Q: The target is a thioesterase domain-containing protein from Hyphomicrobiales: MGLLAGAALVLPSLPAEAKTQQAAMPPNATSPHQADVYLLRGFADIFSTGIDEIGAELQAAGVNAHVQGHAAWRLVLNRIVADQQKNGHLPVVLIGHSLGANAAIYIAEELERRGIAVDYMATFAATGPDPLPGNVRRVVNFYFKQHGWGLPLVPGPRFHGHLENRDFSNAKDVGHFNIEKQRPLQAEVVRDVLAVVNAD

The starting antibody Fv, numbered sequentially along each chain, is: VH: EVQLVQSGAEVKKPGESLKISCKGSGYSSTDYIIGWVRQMPGKGLEWMGIISIVLGLTRYSPSFQGQVTISADKSITTAYLQWSSLKASDTAMYYCARLGIIGHSASYDLWGQGTLVTVSS VL: DIVMTQTPLSSPVTLGQPASISCRSSQSVNLYTGYNDLSWLQQRPGQPPRLLIYEGSKRFSGVPDRFSGSGAGTDFTLKISRVEAEDVGVYYCMQTLQLPLTFGGGTKVEIK

Predicted starting complex, target first:
């Protein structure tokens, strides 16, 4: 009986061998089936740890997800544009919390000027969102209205995508600095990103 | 009515330890990010550092890194500023302030009344 | 670190006349077109600071409309259109684009 195949299962199943190979291969490879997945933290980075958690879950699922501070939005824009020019029309995903949610929309506006679509956007507690540009195909916004620290998104005149505003104003334990840490919302976003990235 | 209430004035000698407090009340305690600001006698405002009360995560100004400890107790919505060994040059007014995310920027939109710390031989 | 420089250091003003305070940052505090991470604070004698202006130009709740902020990038101005006795104090600019957060040196407004 090869029931000590469980012992062999234990040794090679340490996730390190497969996931270590993924982590050791930097994204400078020109894989033709890559996606442009960027997540943007809010003020001072340290208050948006739910963004890092979503990023880590996506990375564990094999998505080349990148987490950045909101002030680096120009770097994010430039990387997406370069990838799209070099590799053609890849899926584009933008996720942001707080000031990072505002930044995700600014990046989308700049991508619209360049004819690049944003396939999926998720925003948590956007505080000063511009009206949605026409290139955003689908967006979910998690917000609450207390003190203006999380606002509903508004379609711009060219917007024809799908917008879902989810109001948490009556959720007693949800606030600006923990809305992106709510596990059910994180799981929904991860599921949605995986669907977009894998739709080919 | 949202407030930040600081502990009372302190008179200390060089080498003594001190811990002062900043307690928030009113609006949801989960949304308190507190900064500490020093104002030396007759001088301007200096940013010392910041803490999330809920997360306990801190960042210090380089000028104050290793000079003070910023901490929090989320069960009572309170941030602290602490010295292990006071110097005469620590004589100042110390303010706490809440960081609000307003529109496209962060701003200190709520301030405590201040705690005067006097350190003299 | 972003250095914030205010001028003048002192602004003596006749009641009812305008006052103007300048703030210059060592690097741009513009995050997006039209949006600047700059605040103006007022500190009346013996009081804690209070927020007057955020985003360079937006008045905070409860701030009288005689206060206005303008500018972009590295150069900002706070104006008081008609100075009242209660406006005596020290005014600070502050950037919130990046840590460490930094203040200007302050401008004292006083009645002459």
């Amino acid at each position: 009986m090869g029931l000590l195949a469980g012992a062999a299962l234990v040794l090679p199943s340490l996730p390190a061998e497969a996931k270590t190979q993924q982590a050791a291969m930097p994204p400078n490879a020109t894989s033709p089936h890559q996606a442009d997945v960027y997540l943007l933290r809010g003020f001072a980075d340290i208050f948006s740890t739910g963004i890092d958690e979503i990023g880590a879950e996506l990375q564990a699922a094999g998505v080349n997800a990148h987490v950045q501070g909101h002030a680096a939005w120009r770097l994010v824009l430039n990387r997406i544009v370069a990838d799209q020019q070099k590799n053609g029309h890849l899926p584009v995903v933008l996720i942001g919390h707080s000031l990072g949610a505002n930044a995700a929309i600014y990046i989308a506006e700049e991508l619209e000027r360049r004819g690049i679509a944003v396939d999926y956007m998720a925003t948590f507690a956007a505080t000063g969102p511009d009206p949605l540009p026409g290139n955003v195909r689908r967006v979910v916004n998690f917000y609450f209205k207390q003190h203006g620290w999380g606002l509903p998104l508004v379609p711009g005149p060219r917007f024809h995508g799908h917008l879902e505003n989810r109001d948490f104003s009556n959720a007693k334990d949800v606030g600006h600095f923990n809305i992106e840490k709510q596990r059910p919302l994180q799981a929904e976003v991860v599921r949605d990103v995986l669907a977009v990235v894998n739709a080919d | 009515e949202v407030q930040l209430v600081q502990s009372g004035a302190e008179v200390k000698k060089p080498g003594e330890s001190l811990k002062i407090s900043c307690k928030g009340s009113g609006y949801s305690s989960t949304d308190y990010i507190i900064g500490w600001v020093r104002q030396m006698p007759g001088k301007g405002l200096e940013w010392m550092g910041i803490i999330s009360i809920v997360l306990g995560l801190t960042r210090y100004s380089p000028s104050f890194q290793g000079q003070v400890t910023i901490s929090a107790d989320k069960s009572i919505t309170t941030a602290y500023l602490q010295w292990s060994s006071l110097k005469a040059s620590d004589t100042a007014m110390y303010y706490c302030a809440r960081l609000g995310i307003i529109g496209h920027s962060a701003s200190y939109d709520l301030w405590g009344q201040g705690t005067l710390v006097t350190v003299s031989s | 670190d972003i250095v914030m420089t205010q001028t003048p250091l002192s602004s003596p003003v006749t009641l009812g006349q305008p006052a103007s305070i300048s703030c210059r940052s060592s690097q741009s505090v513009n995050l997006y077109t039209g949006y600047n991470d700059l605040s103006w604070l007022q500190q009346r004698p013996g009081q804690p600071p209070r927020l007057l202006i955020y985003e360079g130009s937006k008045r905070f709740s409860g701030v009288p409309d005689r206060f206005s902020g303008s500018g972009a990038g590295t150069d900002f101005t706070l104006k008081i259109s008609r100075v009242e006795a209660e406006d005596v104090g020290v005014y600070y600019c502050m950037q919130t684009l990046q840590l460490p957060l930094t203040f200007g040196g302050g401008t004292k407004v006083e009645i002459k």

A: All structures and binding effects here are computed predictions, not measurements.

Q: Tell me whether heavy p.His104Val affects how the antibody binds the target.

A: It doesn't appear to in the predictions. In CDR-H3, histidine hydrogen-bonds to the backbone of target Gly128. Valine gives up that bond but rests against target Asn102 and Gly128, which may compensate. The starting design remains the reference.

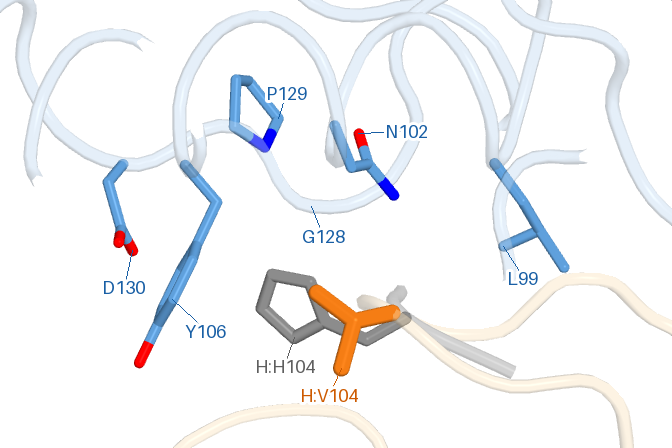
Heavy p.His104Val, with the old side chain gray, the new one orange, and target residues including Asn102 and Gly128 blue. Throughout, dashed lines are the polar contacts of just the one model drawn; the text follows the consensus of the predictions, so the two can differ.

Q: Is binding worse or better with heavy p.His104Asn + light p.Tyr32Phe?

A: Neither; predicted binding is about the same. Asparagine keeps the bond to target Gly128 and adds one to Asn102. In CDR-L1, phenylalanine still lies against target Trp73 and Tyr106, but lacks the hydroxyl that bonds to the Ala103 backbone. Neither substitution is kept.

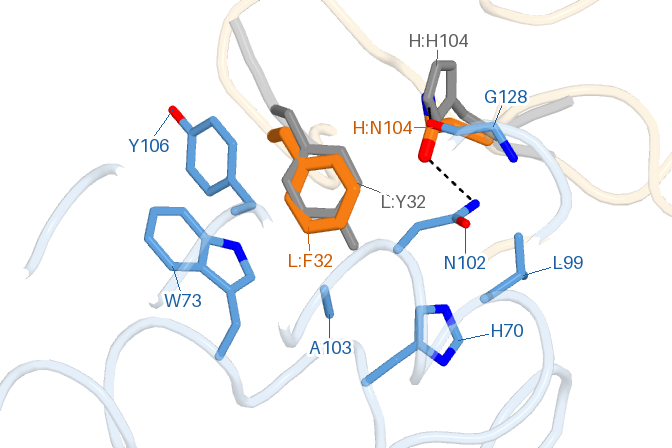
Light p.Tyr32Phe + heavy p.His104Asn, with target Trp73, Asn102, Tyr106 and Gly128.

Q: Would you expect heavy p.Ile50Glu to loosen the antibody's hold?

A: Yes, the modelled hold loosens, so isoleucine stays. Both side chains meet target Phe47 from CDR-H2, but glutamate probably pays a price for shedding water beside a nonpolar ring.

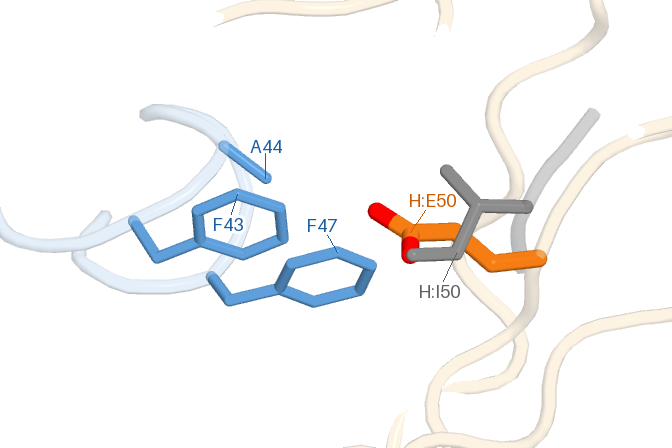
Heavy p.Ile50Glu, with target Phe43, Ala44 and Phe47.

Q: Tell me whether heavy p.Ser52Lys + heavy p.Ser105Gly affects binding.

A: It seems to: predicted binding weakens, and the pair is dropped. Lysine keeps serine's contact with target Phe47 and reaches Phe177, but brings its positive charge near target Lys181, which loses contact with heavy Leu55. Heavy position 105 only grazes target Leu99 either way. Repulsion is plausible, though glycine's flexibility could also contribute.

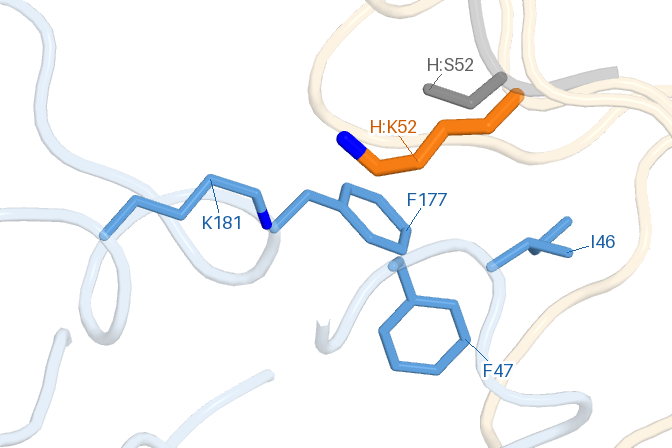
Heavy p.Ser52Lys, with target Phe47, Phe177 and Lys181.

Q: Is binding worse or better with light p.Asn30Glu?

A: Better, by prediction, and this becomes the reference. Asparagine brushes target Arg74, while glutamate makes no lasting contact, so direct contacts don't explain the gain. Longer-range attraction to that arginine is one possibility.

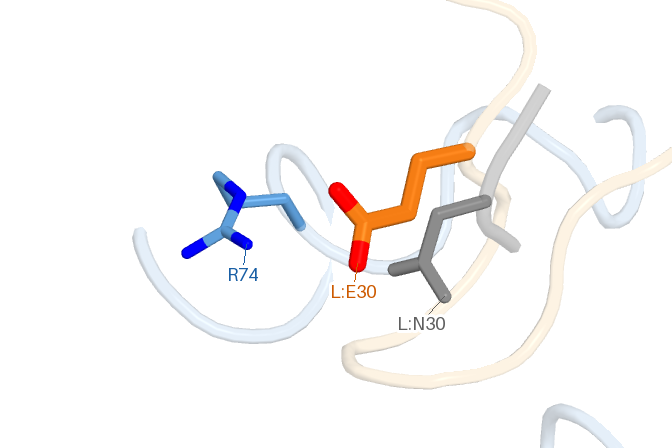
Light p.Asn30Glu, with target Arg74.

Q: Would you expect heavy p.Thr30Ile + light p.Tyr32Phe to loosen the hold?

A: No, the computed hold is essentially unchanged. Neither threonine nor isoleucine at heavy position 30 settles against the target here. Phenylalanine loses the hydrogen bond to target Ala103 but preserves the packing with Trp73, Ala103 and Tyr106. The reference stands.

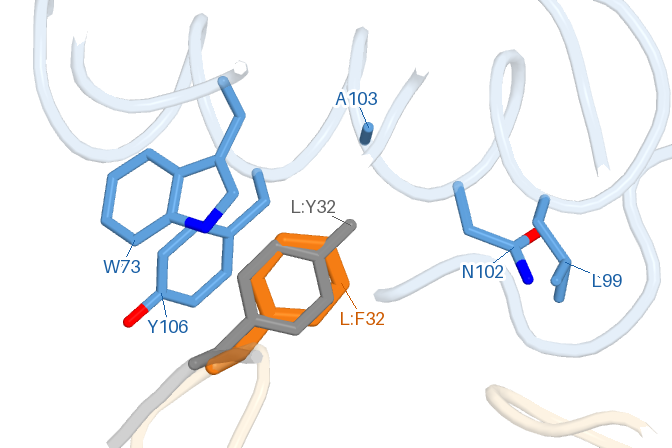
Light p.Tyr32Phe, with target Trp73, Ala103 and Tyr106.

Q: Tell me whether heavy p.Leu99Met + light p.Leu31Gln affects binding.

A: It seems to: modelled binding weakens, so both leucines stay. Methionine still contacts target Phe43. Glutamine gains a hydrogen bond to target His70 but loses leucine's contact with Ala71. Poorer nonpolar fit at either site could be responsible; this round can't separate them.

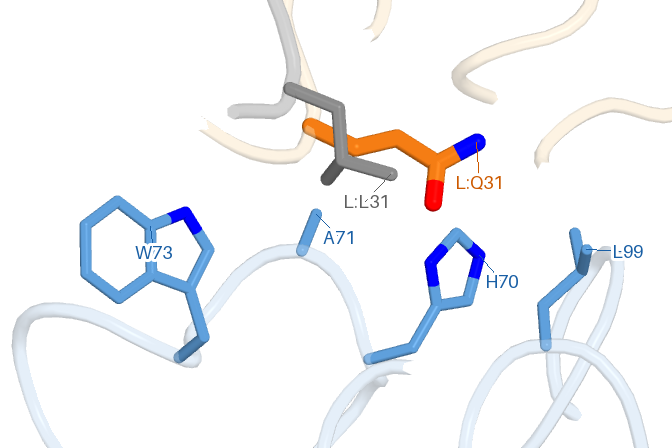
Light p.Leu31Gln, with target His70, Ala71 and Trp73.

Q: Is binding worse or better with heavy p.Leu99Tyr + light p.Leu101Met?

A: Far worse in the predictions, and neither is kept. Both leucines sit against target Phe43. The bulkier tyrosine maintains contact, while methionine no longer engages the target. The fit around that ring may be sensitive to shape, though neither substitution can be blamed alone.

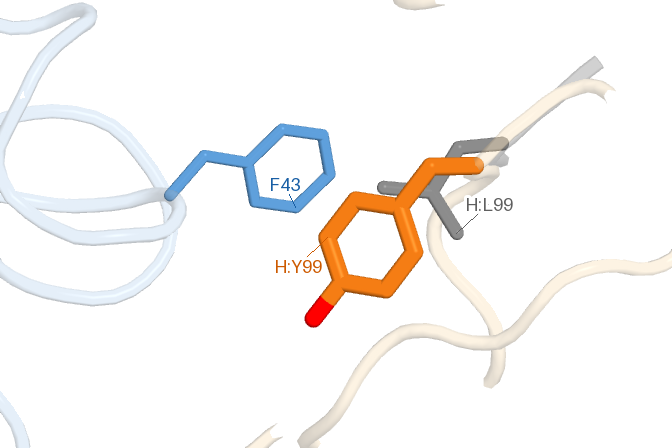
Heavy p.Leu99Tyr, with target Phe43.

Q: Would you expect heavy p.Thr30Ser to loosen the hold?

A: No, the predicted hold stays much the same, and threonine remains. Neither side chain makes a stable target contact from this CDR-H1 position, so removing a methyl group probably costs little.

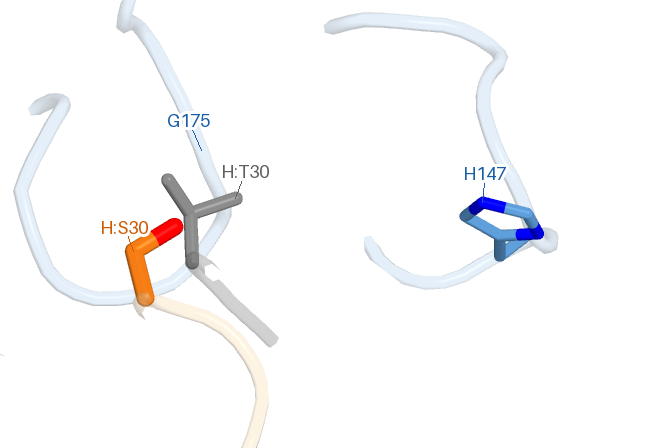
Heavy p.Thr30Ser, with target His147 and Gly175.

Q: Tell me whether light p.Tyr32Gln affects binding.

A: It doesn't appear to, as modelled. Glutamine loses the packing and hydrogen bond with target Ala103 but still lies against Trp73 and Tyr106. Heavy His104 also picks up target Tyr106, perhaps offsetting the loss. The reference keeps its tyrosine.

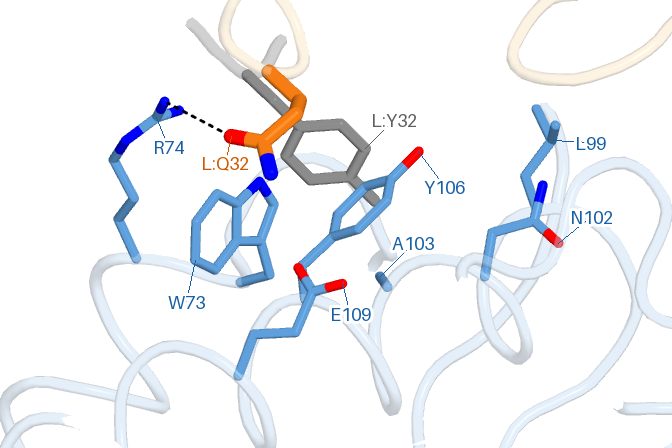
Light p.Tyr32Gln, with target Trp73, Ala103 and Tyr106.

Q: Is binding worse or better with heavy p.His104Asn + light p.Thr33Pro?

A: Predicted binding is better, and both join the reference. Asparagine trades histidine's contacts with target Gly128 for a hydrogen bond to Asn102. Where threonine skims target Tyr106, proline rests on Trp73 and may stiffen CDR-L1. The asparagine brings no gain in round two, which hints at proline, but neither is tested alone.

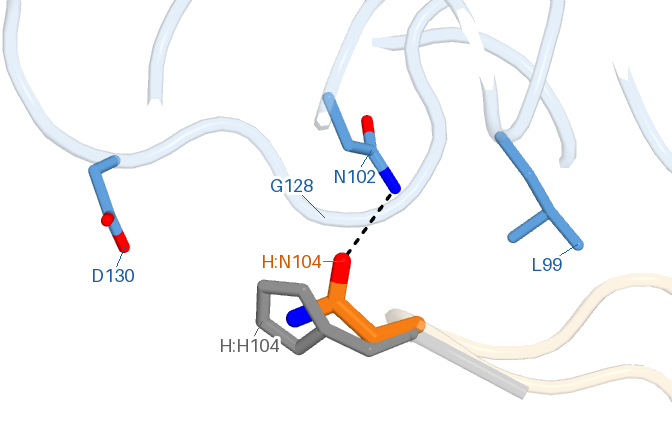
Heavy p.His104Asn, with target Asn102 and Gly128.

Q: Would you expect heavy p.Asp109Thr to loosen the hold?

A: No, the computed hold is about the same, and aspartate stays. It has only a glancing contact with target Trp149, and threonine has no steady one, so there seems little to lose.

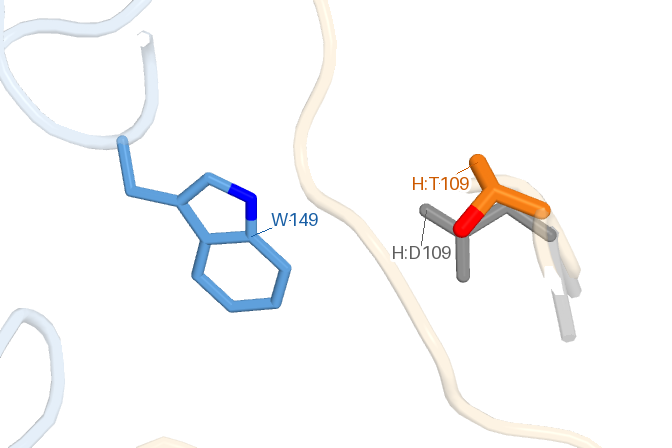
Heavy p.Asp109Thr, with target Trp149.

Q: Tell me whether heavy p.Gly103Tyr + light p.Leu31Ala affects binding.

A: It seems to: predicted binding weakens sharply, and both are discarded. Tyrosine retains glycine's backbone hydrogen bonds to target Asn102 and Thr127 and adds contact with Gly128. Alanine keeps its backbone bond to target Trp73 but loses the packing against His70 and Ala71. Light Tyr32 also loses its bond to target Ala103. Lost packing, strain from replacing glycine, or both could explain the drop.

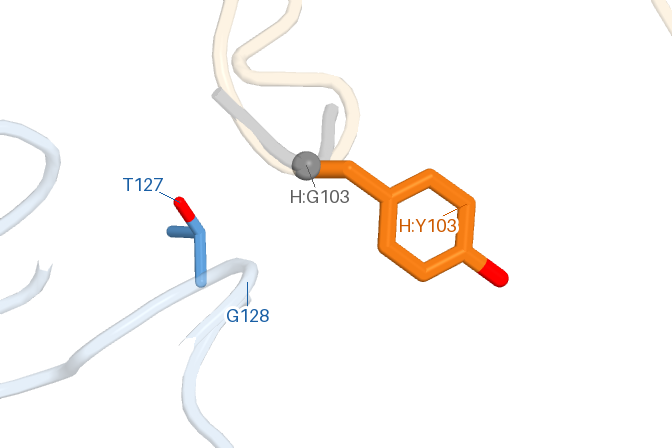
Heavy p.Gly103Tyr, with target Thr127 and Gly128.

Q: Is binding worse or better with heavy p.Thr30Ile + heavy p.Val54Phe?

A: Better, as computed, and both enter the reference. Threonine by now contacts target Asn178; isoleucine extends that to Asp173, Val174 and Gly175 along the same loop. Valine has no steady partner, and phenylalanine only brushes target Asn178. The broader packing may explain the gain, but isoleucine makes no such contacts in round six, so it may depend on phenylalanine or the intervening substitutions.

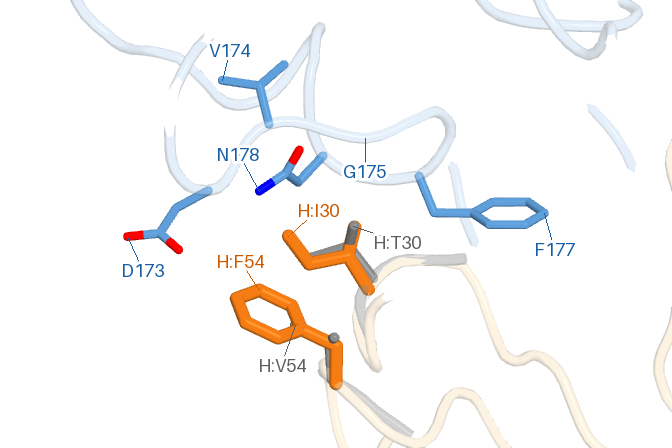
Heavy p.Thr30Ile + heavy p.Val54Phe, with target Asp173, Val174, Gly175 and Asn178.

Q: Would you expect light p.Tyr32Phe alone to loosen the hold?

A: No, the predicted hold hardly changes, and the reference stands. Phenylalanine keeps the packing with target Trp73, Ala103 and Tyr106 and adds Asn102. The hydroxyl's bond to target Ala103 seems dispensable, as with every replacement tried here.

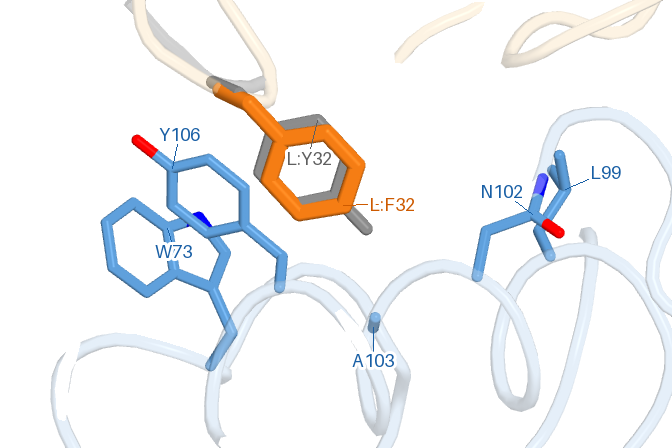
Light p.Tyr32Phe, with target Trp73, Asn102, Ala103 and Tyr106.

Q: Which design comes out best overall?

A: The one carrying heavy p.Thr30Ile + heavy p.Val54Phe + heavy p.His104Asn + light p.Asn30Glu + light p.Thr33Pro. It is predicted to bind far better than the start, with a confidently modelled interface.

Its sequence is: VH: EVQLVQSGAEVKKPGESLKISCKGSGYSSIDYIIGWVRQMPGKGLEWMGIISIFLGLTRYSPSFQGQVTISADKSITTAYLQWSSLKASDTAMYYCARLGIIGNSASYDLWGQGTLVTVSS VL: DIVMTQTPLSSPVTLGQPASISCRSSQSVELYPGYNDLSWLQQRPGQPPRLLIYEGSKRFSGVPDRFSGSGAGTDFTLKISRVEAEDVGVYYCMQTLQLPLTFGGGTKVEIK

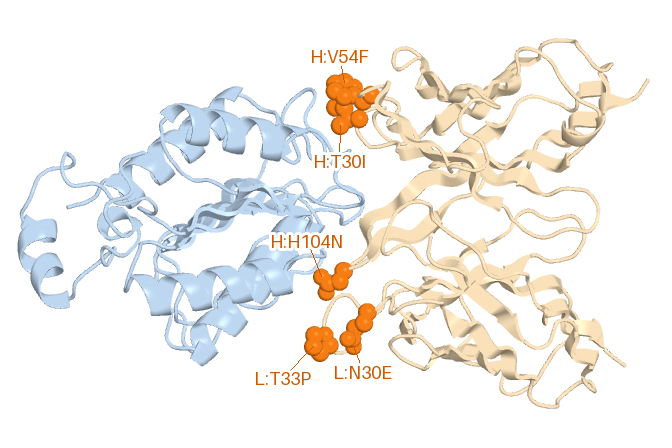
The whole final complex, with the target pale blue, the antibody pale orange, and side chains that differ from the start as orange spheres.

Q: What does this target want from a binder?

A: The predictions favor nonpolar cover for its loop phenylalanines. Heavy Leu99 and light Leu101 meet target Phe43, heavy Ile33 and Ile50 meet target Phe47, and heavy Ile33 and Ile101 meet target Phe177. Heavy Ile30, accompanied by heavy Phe54, extends the packing along target Asp173 to Asn178.

In the light chain's CDR-L1, they favor an acidic Glu30, Leu31 against target His70 and Ala71, and Pro33 against target Trp73, the last in combination with heavy Asn104. Light position 32 tolerates tyrosine, phenylalanine or glutamine. Polar contacts include heavy Asp31 to target His147 and His176, heavy Asn104 to target Asn102, and the heavy Gly103 backbone to target Asn102 and Thr127.

They disfavor a carboxylate against target Phe47. With less certainty, because the evidence comes from paired substitutions, they also argue against positive charge near target Lys181, reshaping the leucines around target Phe43, a small or polar residue at light position 31, and bulk at heavy position 103.